Scientist: The target is bacterial D-aminoacyl-tRNA deacylase: MKAVIQRVTRASVEVEGKMVGQIRSGLVVLLGVAKGDTEADVRYLVEKIPALRIFSDEAGKMNRSLAELGGGLLAISQFTLLGDTRKGRRPGFDQAADPATAQRLFEQFVETLRKTTDLTVETGVFGARMKVELVNDGPVTFALDSRA

The starting minibinder is: DFLEEVVKNVERFLEALLSLSDDDDFDVDVDIEENDDGSATVDIEIEAPNGTMLRFRFQEYRPKPNR

Predicted complex (target, then binder):
């Protein structure tokens, strides 16, 4: 299971011109569910992401985590992983999970964050055409892989 | 230069995002506009071959020089 993480001072997501989720300072998390991912992969990312020390302290050092700050997390399902890629164009890349599995694990990711943290957790709409607006903080971009 | 850094940041973001897929047939459109206050607005559209689309709008601010 892979994630792209963007540090923001604010972010929102719209579907058909309506805002369906928004956060202030925190992270935008673009989640990609690969074939063969399980609840173990969800658990890894749910534990890892809030604990990353990628926020500045008063001395300007990255010593703070999202969990310590109590900020927001805007979770977006990566739409580019929804296709059937059995025709594989690049050897060695993970294939996307089927839409039902991807939706289930994405929802577990969000639900587990809400249960185990005090973060404001917002989402888009799975499988929808989404517009994400954000203000970069830094910018700071990370990629995570639960299977690395 | 600020705009060069904005371009590099967009490239890094797109490289990370597109690494989530084994398909490179995405249609990507990027527009970068410098605002009157010296900030930049980045608009990104990503369309997958199956017609799904994700749009991003980034606001990028110049860091202030230290006093």
């Amino acid at each position: 299971m892979k994630a792209v993480i963007q540090r923001v001072t604010r972010a929102s997501v719209e579907v058909e011109g309506k805002m369906v989720g928004q956060i202030r300072s925190g992270l935008v998390v673009l989640l990609g569910v690969a074939k063969g991912d399980t609840e173990a992969d969800v658990r890894y990312l749910v534990e890892k992401i809030p604990a990353l020390r990628i926020f500045s302290d008063e001395a300007g050092k990255m010593n703070r985590s999202l969990a310590e700050l109590g900020g927001g997390l805007l979770a977006i399902s990566q739409f580019t992983l929804l296709g059937d890629t059995r025709k594989g164009r690049r050897p060695g890349f993970d294939q996307a999970a089927d839409p039902a599995t991807a939706q289930r694990l994405f929802e577990q990711f969000v639900e587990t964050l809400r249960k185990t943290t005090d973060l404001t957790v917002e989402t888009g709409v799975f499988g929808a055409r989404m517009k994400v607006e954000l203000v970069n903080d830094g910018p700071v971009t990370f990629a995570l892989d639960s299977r690395a | 230069d600020f705009l060069e850094e904005v371009v590099k940041n967009v490239e890094r973001f797109l490289e990370a995002l597109l690494s989530l897929s084994d398909d490179d047939d995405f249609d990507v459109d990027v527009d970068i506009e410098e605002n009157d206050d010296g900030s930049a607005t980045v608009d990104i559209e990503i369309e997958a071959p199956n017609g799904t689309m994700l749009r991003f709008r980034f606001q990028e601010y110049r860091p202030k020089p230290n006093r």

Colleague: All structures and effects here come from computational prediction, not measurement, and may not reflect real binding.

Scientist: The first candidate combines Ser21→Val and Arg55→Glu. Binder Ser21 grazes target Phe93, while Arg55, on the third strand, sits near target Arg129. What's your verdict: help, hindrance or neither?

Colleague: A predicted help, so this becomes the baseline. Val21 packs against target Leu82. Glu55 keeps the backbone hydrogen bonds to target Met130 and Val132 and replaces likely repulsion with a salt bridge to Arg129. Either mutation could be responsible.

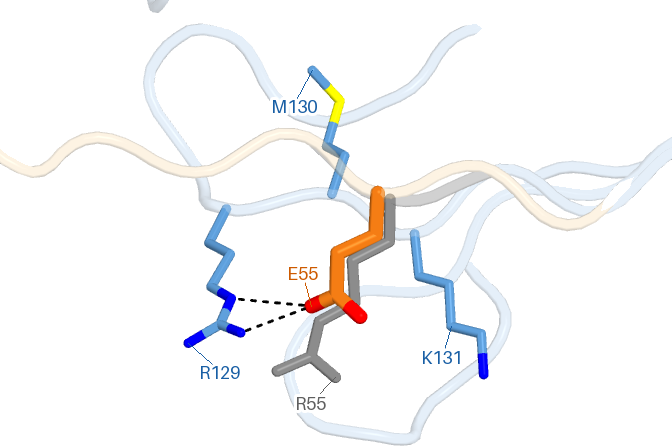
Arg55→Glu near target Arg129, Met130 and Lys131, with the old side chain gray, the new one orange and target residues blue. Throughout, dashed lines are the polar contacts of just the one model drawn; the description keeps to bonds found in a majority of the models.

Scientist: How do Arg12→Tyr in the first helix and Pro49→Gly in a loop affect recognition? The originals only brush target Thr141 and Arg86, respectively.

Colleague: Predicted recognition is essentially the same. Tyr12 rests on Thr141, and Gly49 has no lasting contact. Neither is kept.

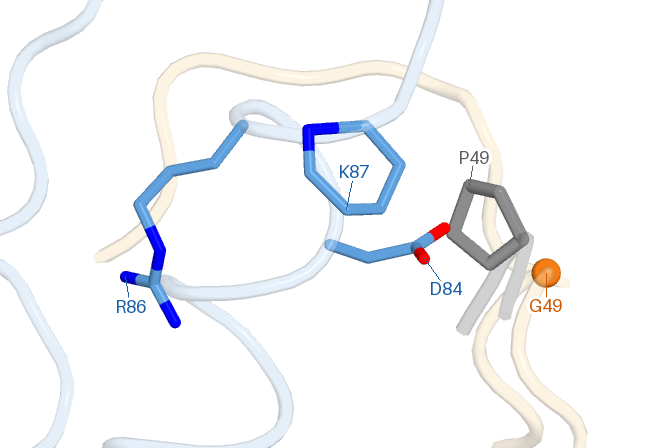
Pro49→Gly with target Asp84, Arg86 and Lys87.

Scientist: Take Ile46→Trp with Arg57→Val. Ile46 has no regular contact; Arg57 lies against target Glu133, near positive Lys131. Beneficial, detrimental or neutral?

Colleague: Neutral in the prediction. Trp46 skims target Gln78, and Val57 packs against Lys131 and Glu133. The binder shifts and Glu55 loses its salt bridge, perhaps offsetting any relief from repulsion.

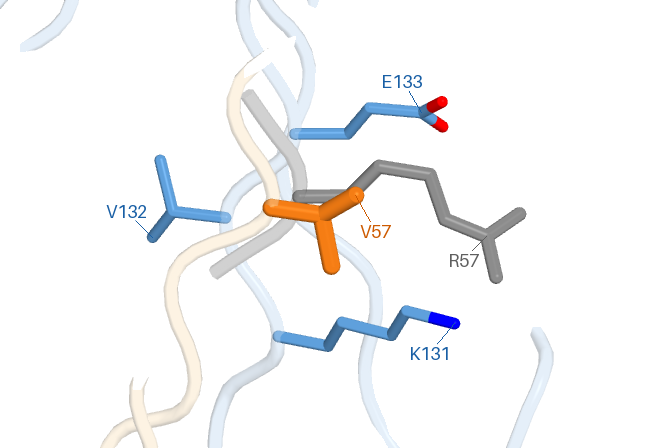
Arg57→Val with target Lys131, Val132 and Glu133.

Scientist: And your verdict on Arg57→Ile alone, between those same target side chains?

Colleague: Neither help nor hindrance is expected. Ile57 packs like valine and keeps the backbone bonds to target Val132 and Leu134, which may matter more than this side chain. Glu55's salt bridge again disappears.

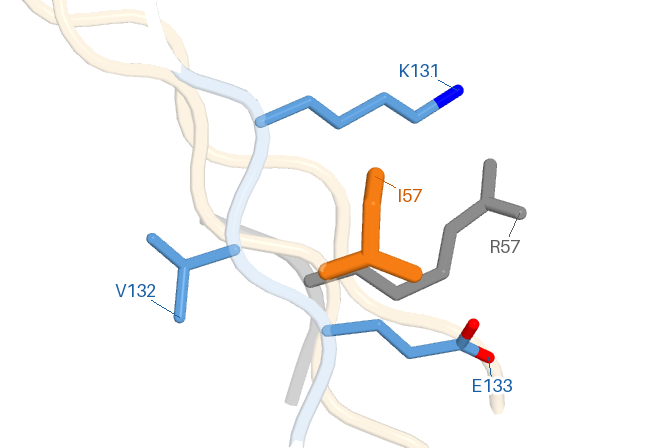
Arg57→Ile with target Lys131, Val132 and Glu133.

Scientist: What happens to recognition with Ala48→Thr and Met53→Ile? These strand residues lie against target Leu81 and Arg129, respectively.

Colleague: It looks unchanged in the model. Thr48 still meets Leu81, while Ile53 only grazes Arg129 and Met130, suggesting that the methionine's packing is dispensable.

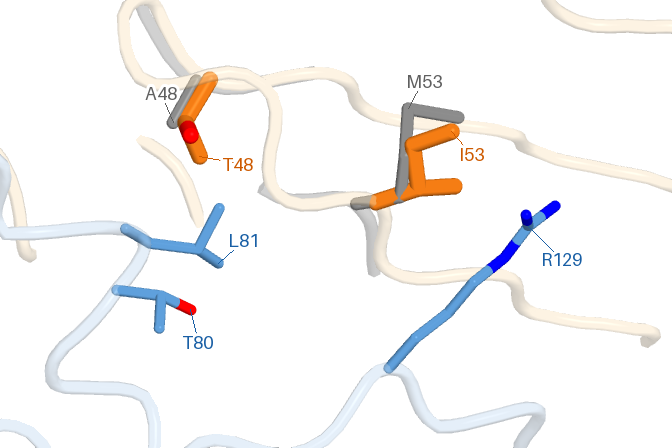
Met53→Ile and Ala48→Thr with target Thr80, Leu81 and Arg129.

Scientist: Choose a label for Pro49→Glu, where the proline just brushes target Arg86.

Colleague: Neutral, as predicted. Glu49 finds no steady partner, so an opposite charge nearby doesn't guarantee a salt bridge.

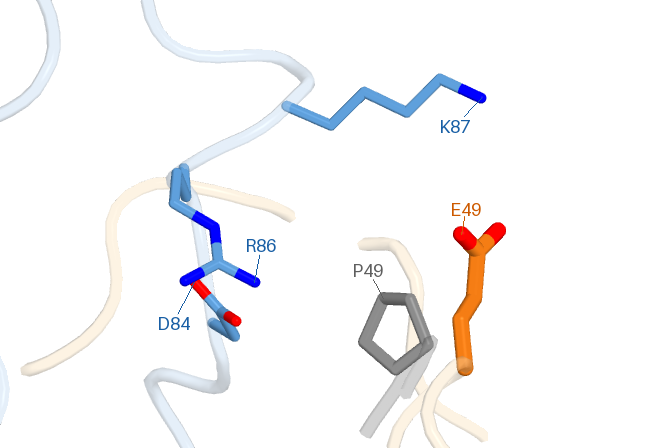
Pro49→Glu with target Asp84, Arg86 and Lys87.

Scientist: Do Leu20→Arg and Phe26→Met help or hinder? Both are loop residues, Leu20 touching target Lys2 and Gln78, and Phe26 target Leu81.

Colleague: Neither, by the prediction. The binder repositions, and Arg20 forms a salt bridge with target Asp84 but sits near positive Lys2. Met26 gives up its packing on Leu81. Gains and losses may cancel.

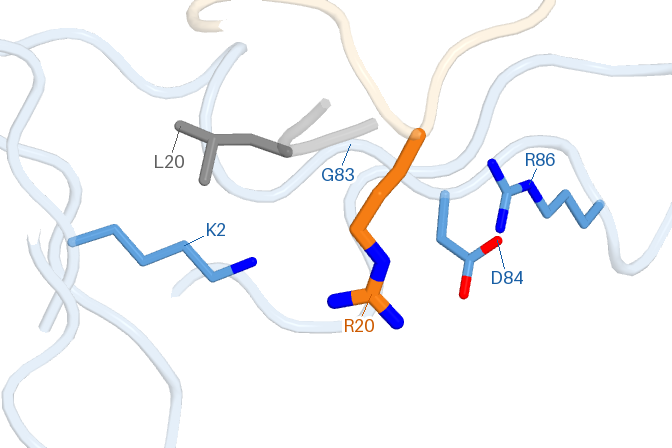
Leu20→Arg with target Lys2, Gly83, Asp84 and Arg86, the old binder overlaid on the new pose.

Scientist: How does recognition respond to Asn9→Ser, where the helix meets target Pro139?

Colleague: It's expected to stay about the same. Ser9 also touches Pro139, so a smaller polar residue apparently suffices.

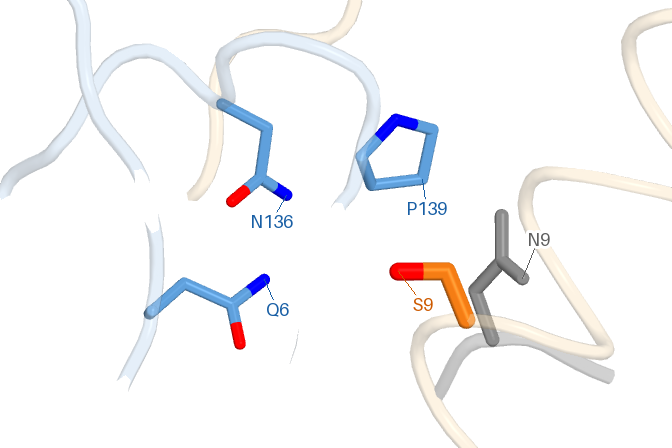
Asn9→Ser with target Gln6, Asn136 and Pro139.

Scientist: Which label fits Leu20→Gly, replacing the leucine against target Lys2 and Gln78?

Colleague: Beneficial in the prediction, and it joins the baseline. Gly20 only skims target Phe93 and Asp94. Binder Leu17 gains packing on target Leu30, while Val21 leaves target Leu82. Those contacts don't clearly explain it; perhaps glycine's small size and flexibility let the loop settle.

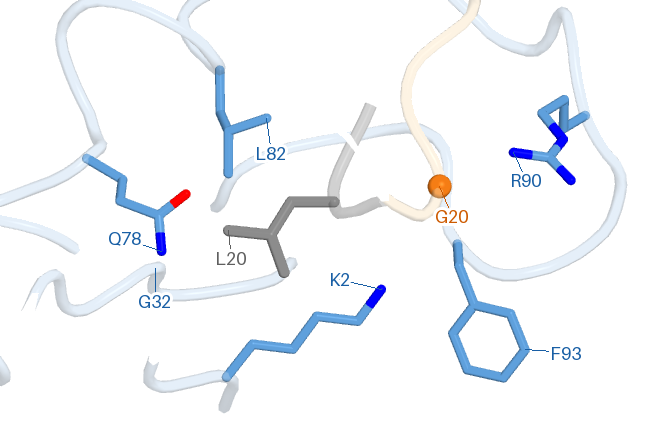
Leu20→Gly with target Lys2, Gly32, Gln78, Leu82, Arg90 and Phe93.

Scientist: What's the verdict on Asn9→Asp with Glu55→Arg? Asn9 touches target Pro139, and Glu55 pairs with target Arg129.

Colleague: A predicted hindrance. Asp9 still meets Pro139, and Arg55 keeps its backbone bonds, but the salt bridge is gone. That is a plausible cause, though Asp9's new charge could contribute.

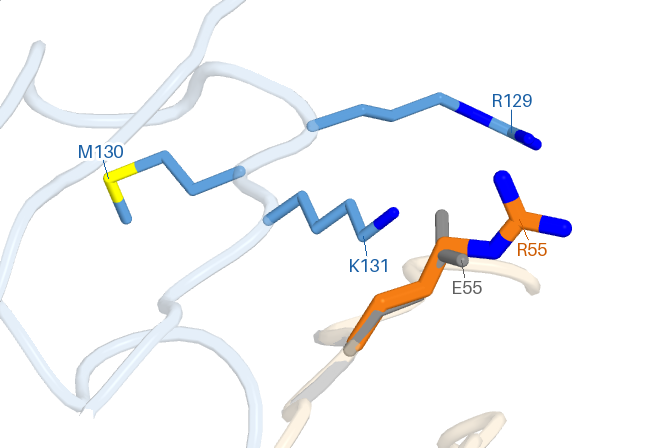
Glu55→Arg with target Arg129, Met130 and Lys131.

Scientist: Loop residue Asp25 forms a salt bridge with target Arg86. What does Asp25→Glu do to recognition?

Colleague: The computed recognition is much the same. Glu25 keeps the charge but makes no consistent contact.

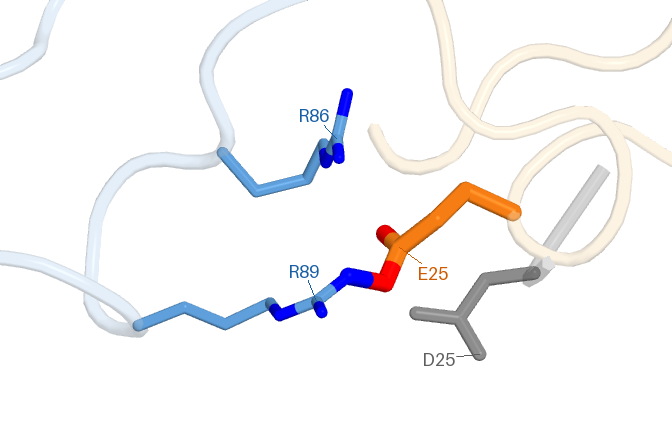
Asp25→Glu with target Arg86 and Arg89.

Scientist: And your label for Asp25→Leu, removing the charge facing Arg86?

Colleague: Neutral is the expectation. Leu25 also lacks steady contact. Both replacements suggest that this salt bridge contributes little.

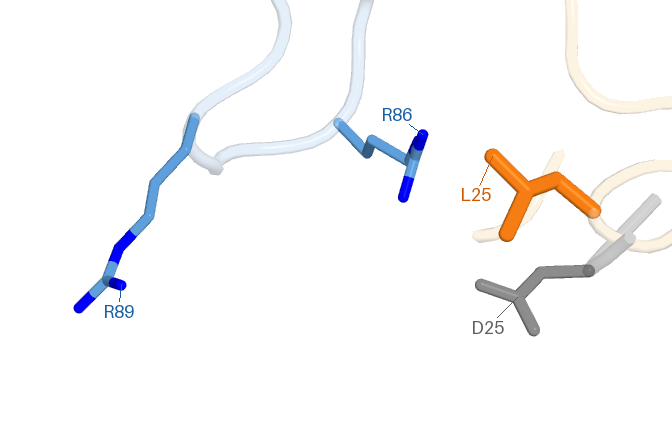
Asp25→Leu with target Arg86 and Arg89.

Scientist: Now combine Asp25→Leu with Ala16→Leu, where the helix rests on target Val4. Help or hindrance?

Colleague: Neither is predicted. Leu16 keeps Val4, reaches target Ala143 and makes a backbone hydrogen bond with target Lys2. Leu25 trades Arg86 for target Lys87. There seems to be room for the bulk, but no reward.

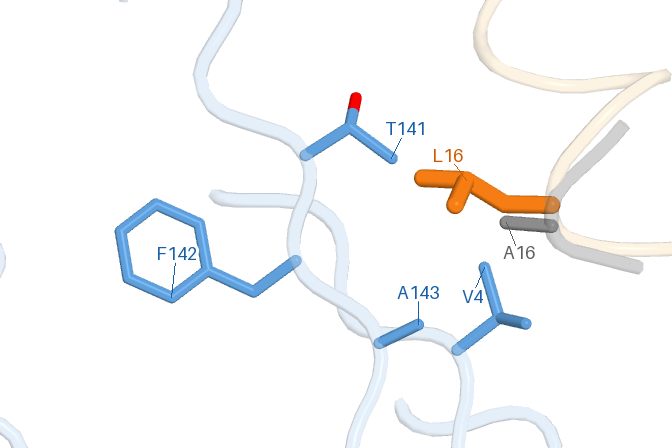
Ala16→Leu with target Val4, Thr141, Phe142 and Ala143.

Scientist: How does recognition fare with Asn9→Ile and Arg57→Asp? Asn9 meets target Pro139; Arg57 sits by target Lys131 and Glu133.

Colleague: It's predicted to suffer. Ile9 retains Pro139. Asp57 forms a salt bridge with Lys131 but approaches negative Glu133. Binder Glu55 loses its salt bridge, and Gln59 its backbone bond to target Asn136. Repulsion may disturb the strand, though Ile9 could share the blame.

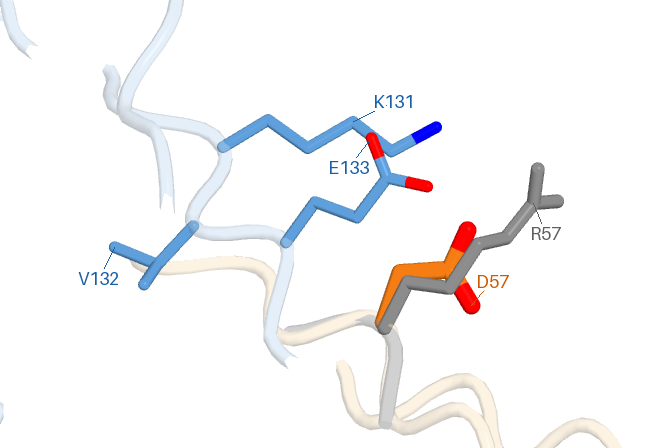
Arg57→Asp with target Lys131, Val132 and Glu133.

Scientist: Label Phe13→Leu with Glu55→Arg. Phe13 packs from the helix onto target Val4 and Leu30, and Glu55 pairs with target Arg129.

Colleague: Strongly detrimental in the prediction. Leu13 leaves that hydrophobic patch, only grazing target Gln6 and Thr141. Arg55 loses the salt bridge and its backbone bond to target Met130, and sits near positive Lys131. The binder shifts, losing contacts with target Thr80 and Leu81. The earlier Arg55 candidate suffers less, hinting that the aromatic ring matters too.

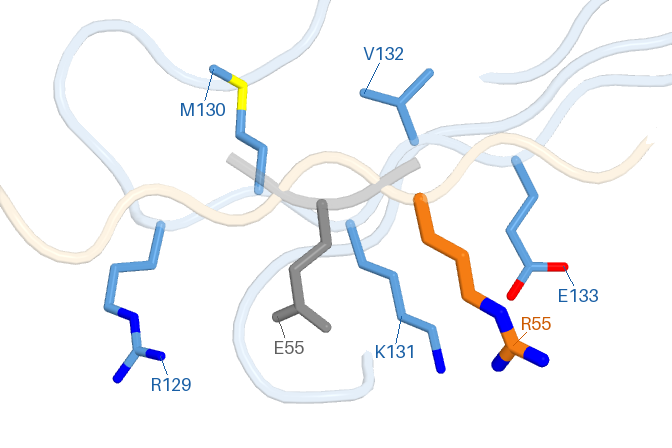
Glu55→Arg with target Arg129 through Glu133.

Scientist: Your verdict on Arg12→Phe with Glu60→Tyr? Arg12 has no steady contact in this baseline, and Glu60, on the third strand, hydrogen bonds to target Asn136.

Colleague: A predicted help, and both enter the baseline. Phe12 packs against target Thr141 and Phe142. Tyr60 gives up the hydrogen bond but covers Asn136 and Pro139, and binder Asn9 gains a hydrogen bond to Thr141. The rings probably bury more surface, though their shares can't be separated.

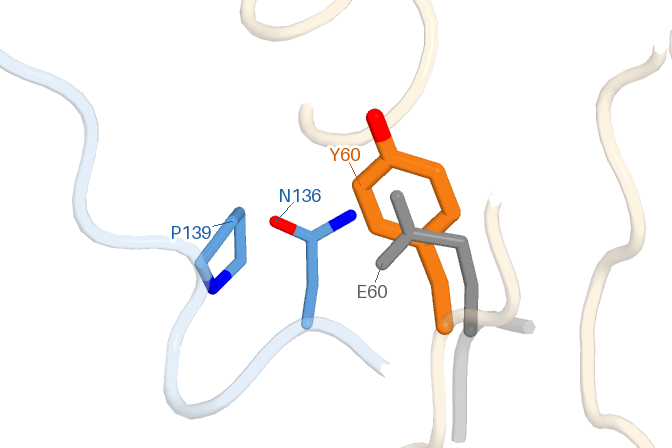
Glu60→Tyr with target Asn136 and Pro139.

Scientist: What about recognition with Ser19→Glu and Gln59→Thr? Loop residue Ser19 has a backbone hydrogen bond with target Lys2, and Gln59 runs along target Leu134 to Asn136.

Colleague: It's essentially unchanged in the model. Thr59 preserves the strand contacts. Glu19 forms a salt bridge with Lys2, possibly offset as binder Gly20 and Asp22 lose contacts with target Asp94 and Phe93.

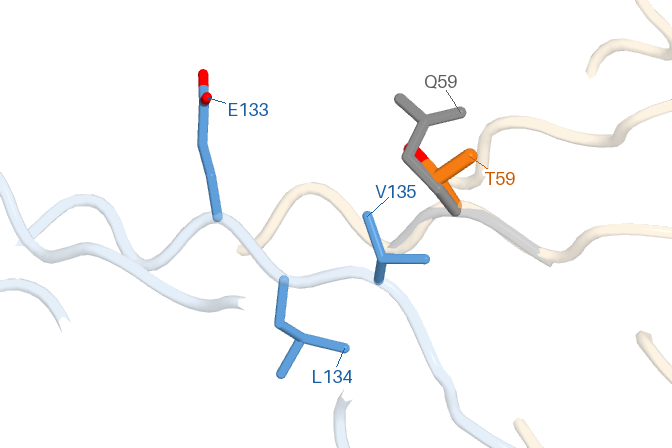
Gln59→Thr with target Glu133, Leu134 and Val135.

Scientist: Which label suits Leu17→Phe with Glu55→Pro? Helix residue Leu17 touches target Leu30, Gln78 and Leu81; Glu55 bonds to target Arg129, Met130 and Val132.

Colleague: Detrimental, as modelled. The binder shifts, and Phe17 trades Leu81 for target Phe79 and Leu82. Pro55 loses the salt bridge and the Met130 bond. Proline lacks a backbone amide hydrogen, which likely weakens strand pairing, but the bulkier Phe17 may also contribute.

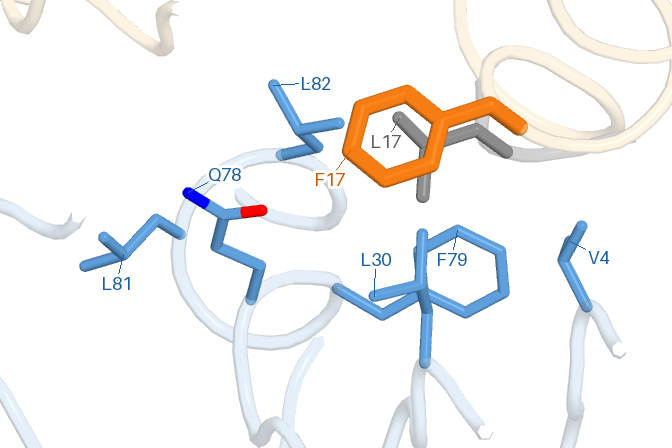
Leu17→Phe with target Val4, Leu30, Gln78, Phe79, Leu81 and Leu82.

Scientist: Which design comes out best overall?

Colleague: The one carrying Arg12→Phe, Leu20→Gly, Ser21→Val, Arg55→Glu and Glu60→Tyr. It has a confidently modelled interface and is predicted to bind far better than the starting design.

Its sequence is: DFLEEVVKNVEFFLEALLSGVDDDDFDVDVDIEENDDGSATVDIEIEAPNGTMLEFRFQYYRPKPNR

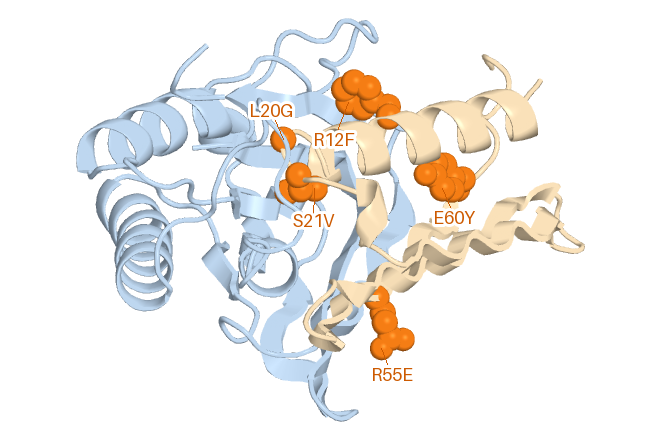
The final complex, with the target pale blue, the binder pale orange and the changed side chains as orange spheres.

Scientist: So what does this target want from a binder?

Colleague: The predictions favor a strand whose positions 55, 57 and 59 pair backbone to backbone with target Met130 through Asn136. They favor glutamate at 55, facing target Arg129, while 57 accepts arginine, valine or isoleucine.

They also favor hydrophobic cover, with binder Phe13, Leu17 and Phe56 around target Leu30, Phe58 on target Leu134, and Leu54 near target Leu81. Aromatic rings at 12 and 60, favored as a pair, extend that cover to target Asn136, Pro139, Thr141 and Phe142. Glycine suits loop position 20, whereas 25 and 49 seem tolerant.

They disfavor candidates with arginine or proline at 55, aspartate at 57, leucine at 13, phenylalanine at 17, or aspartate or isoleucine at 9, although each of those appears only alongside another mutation.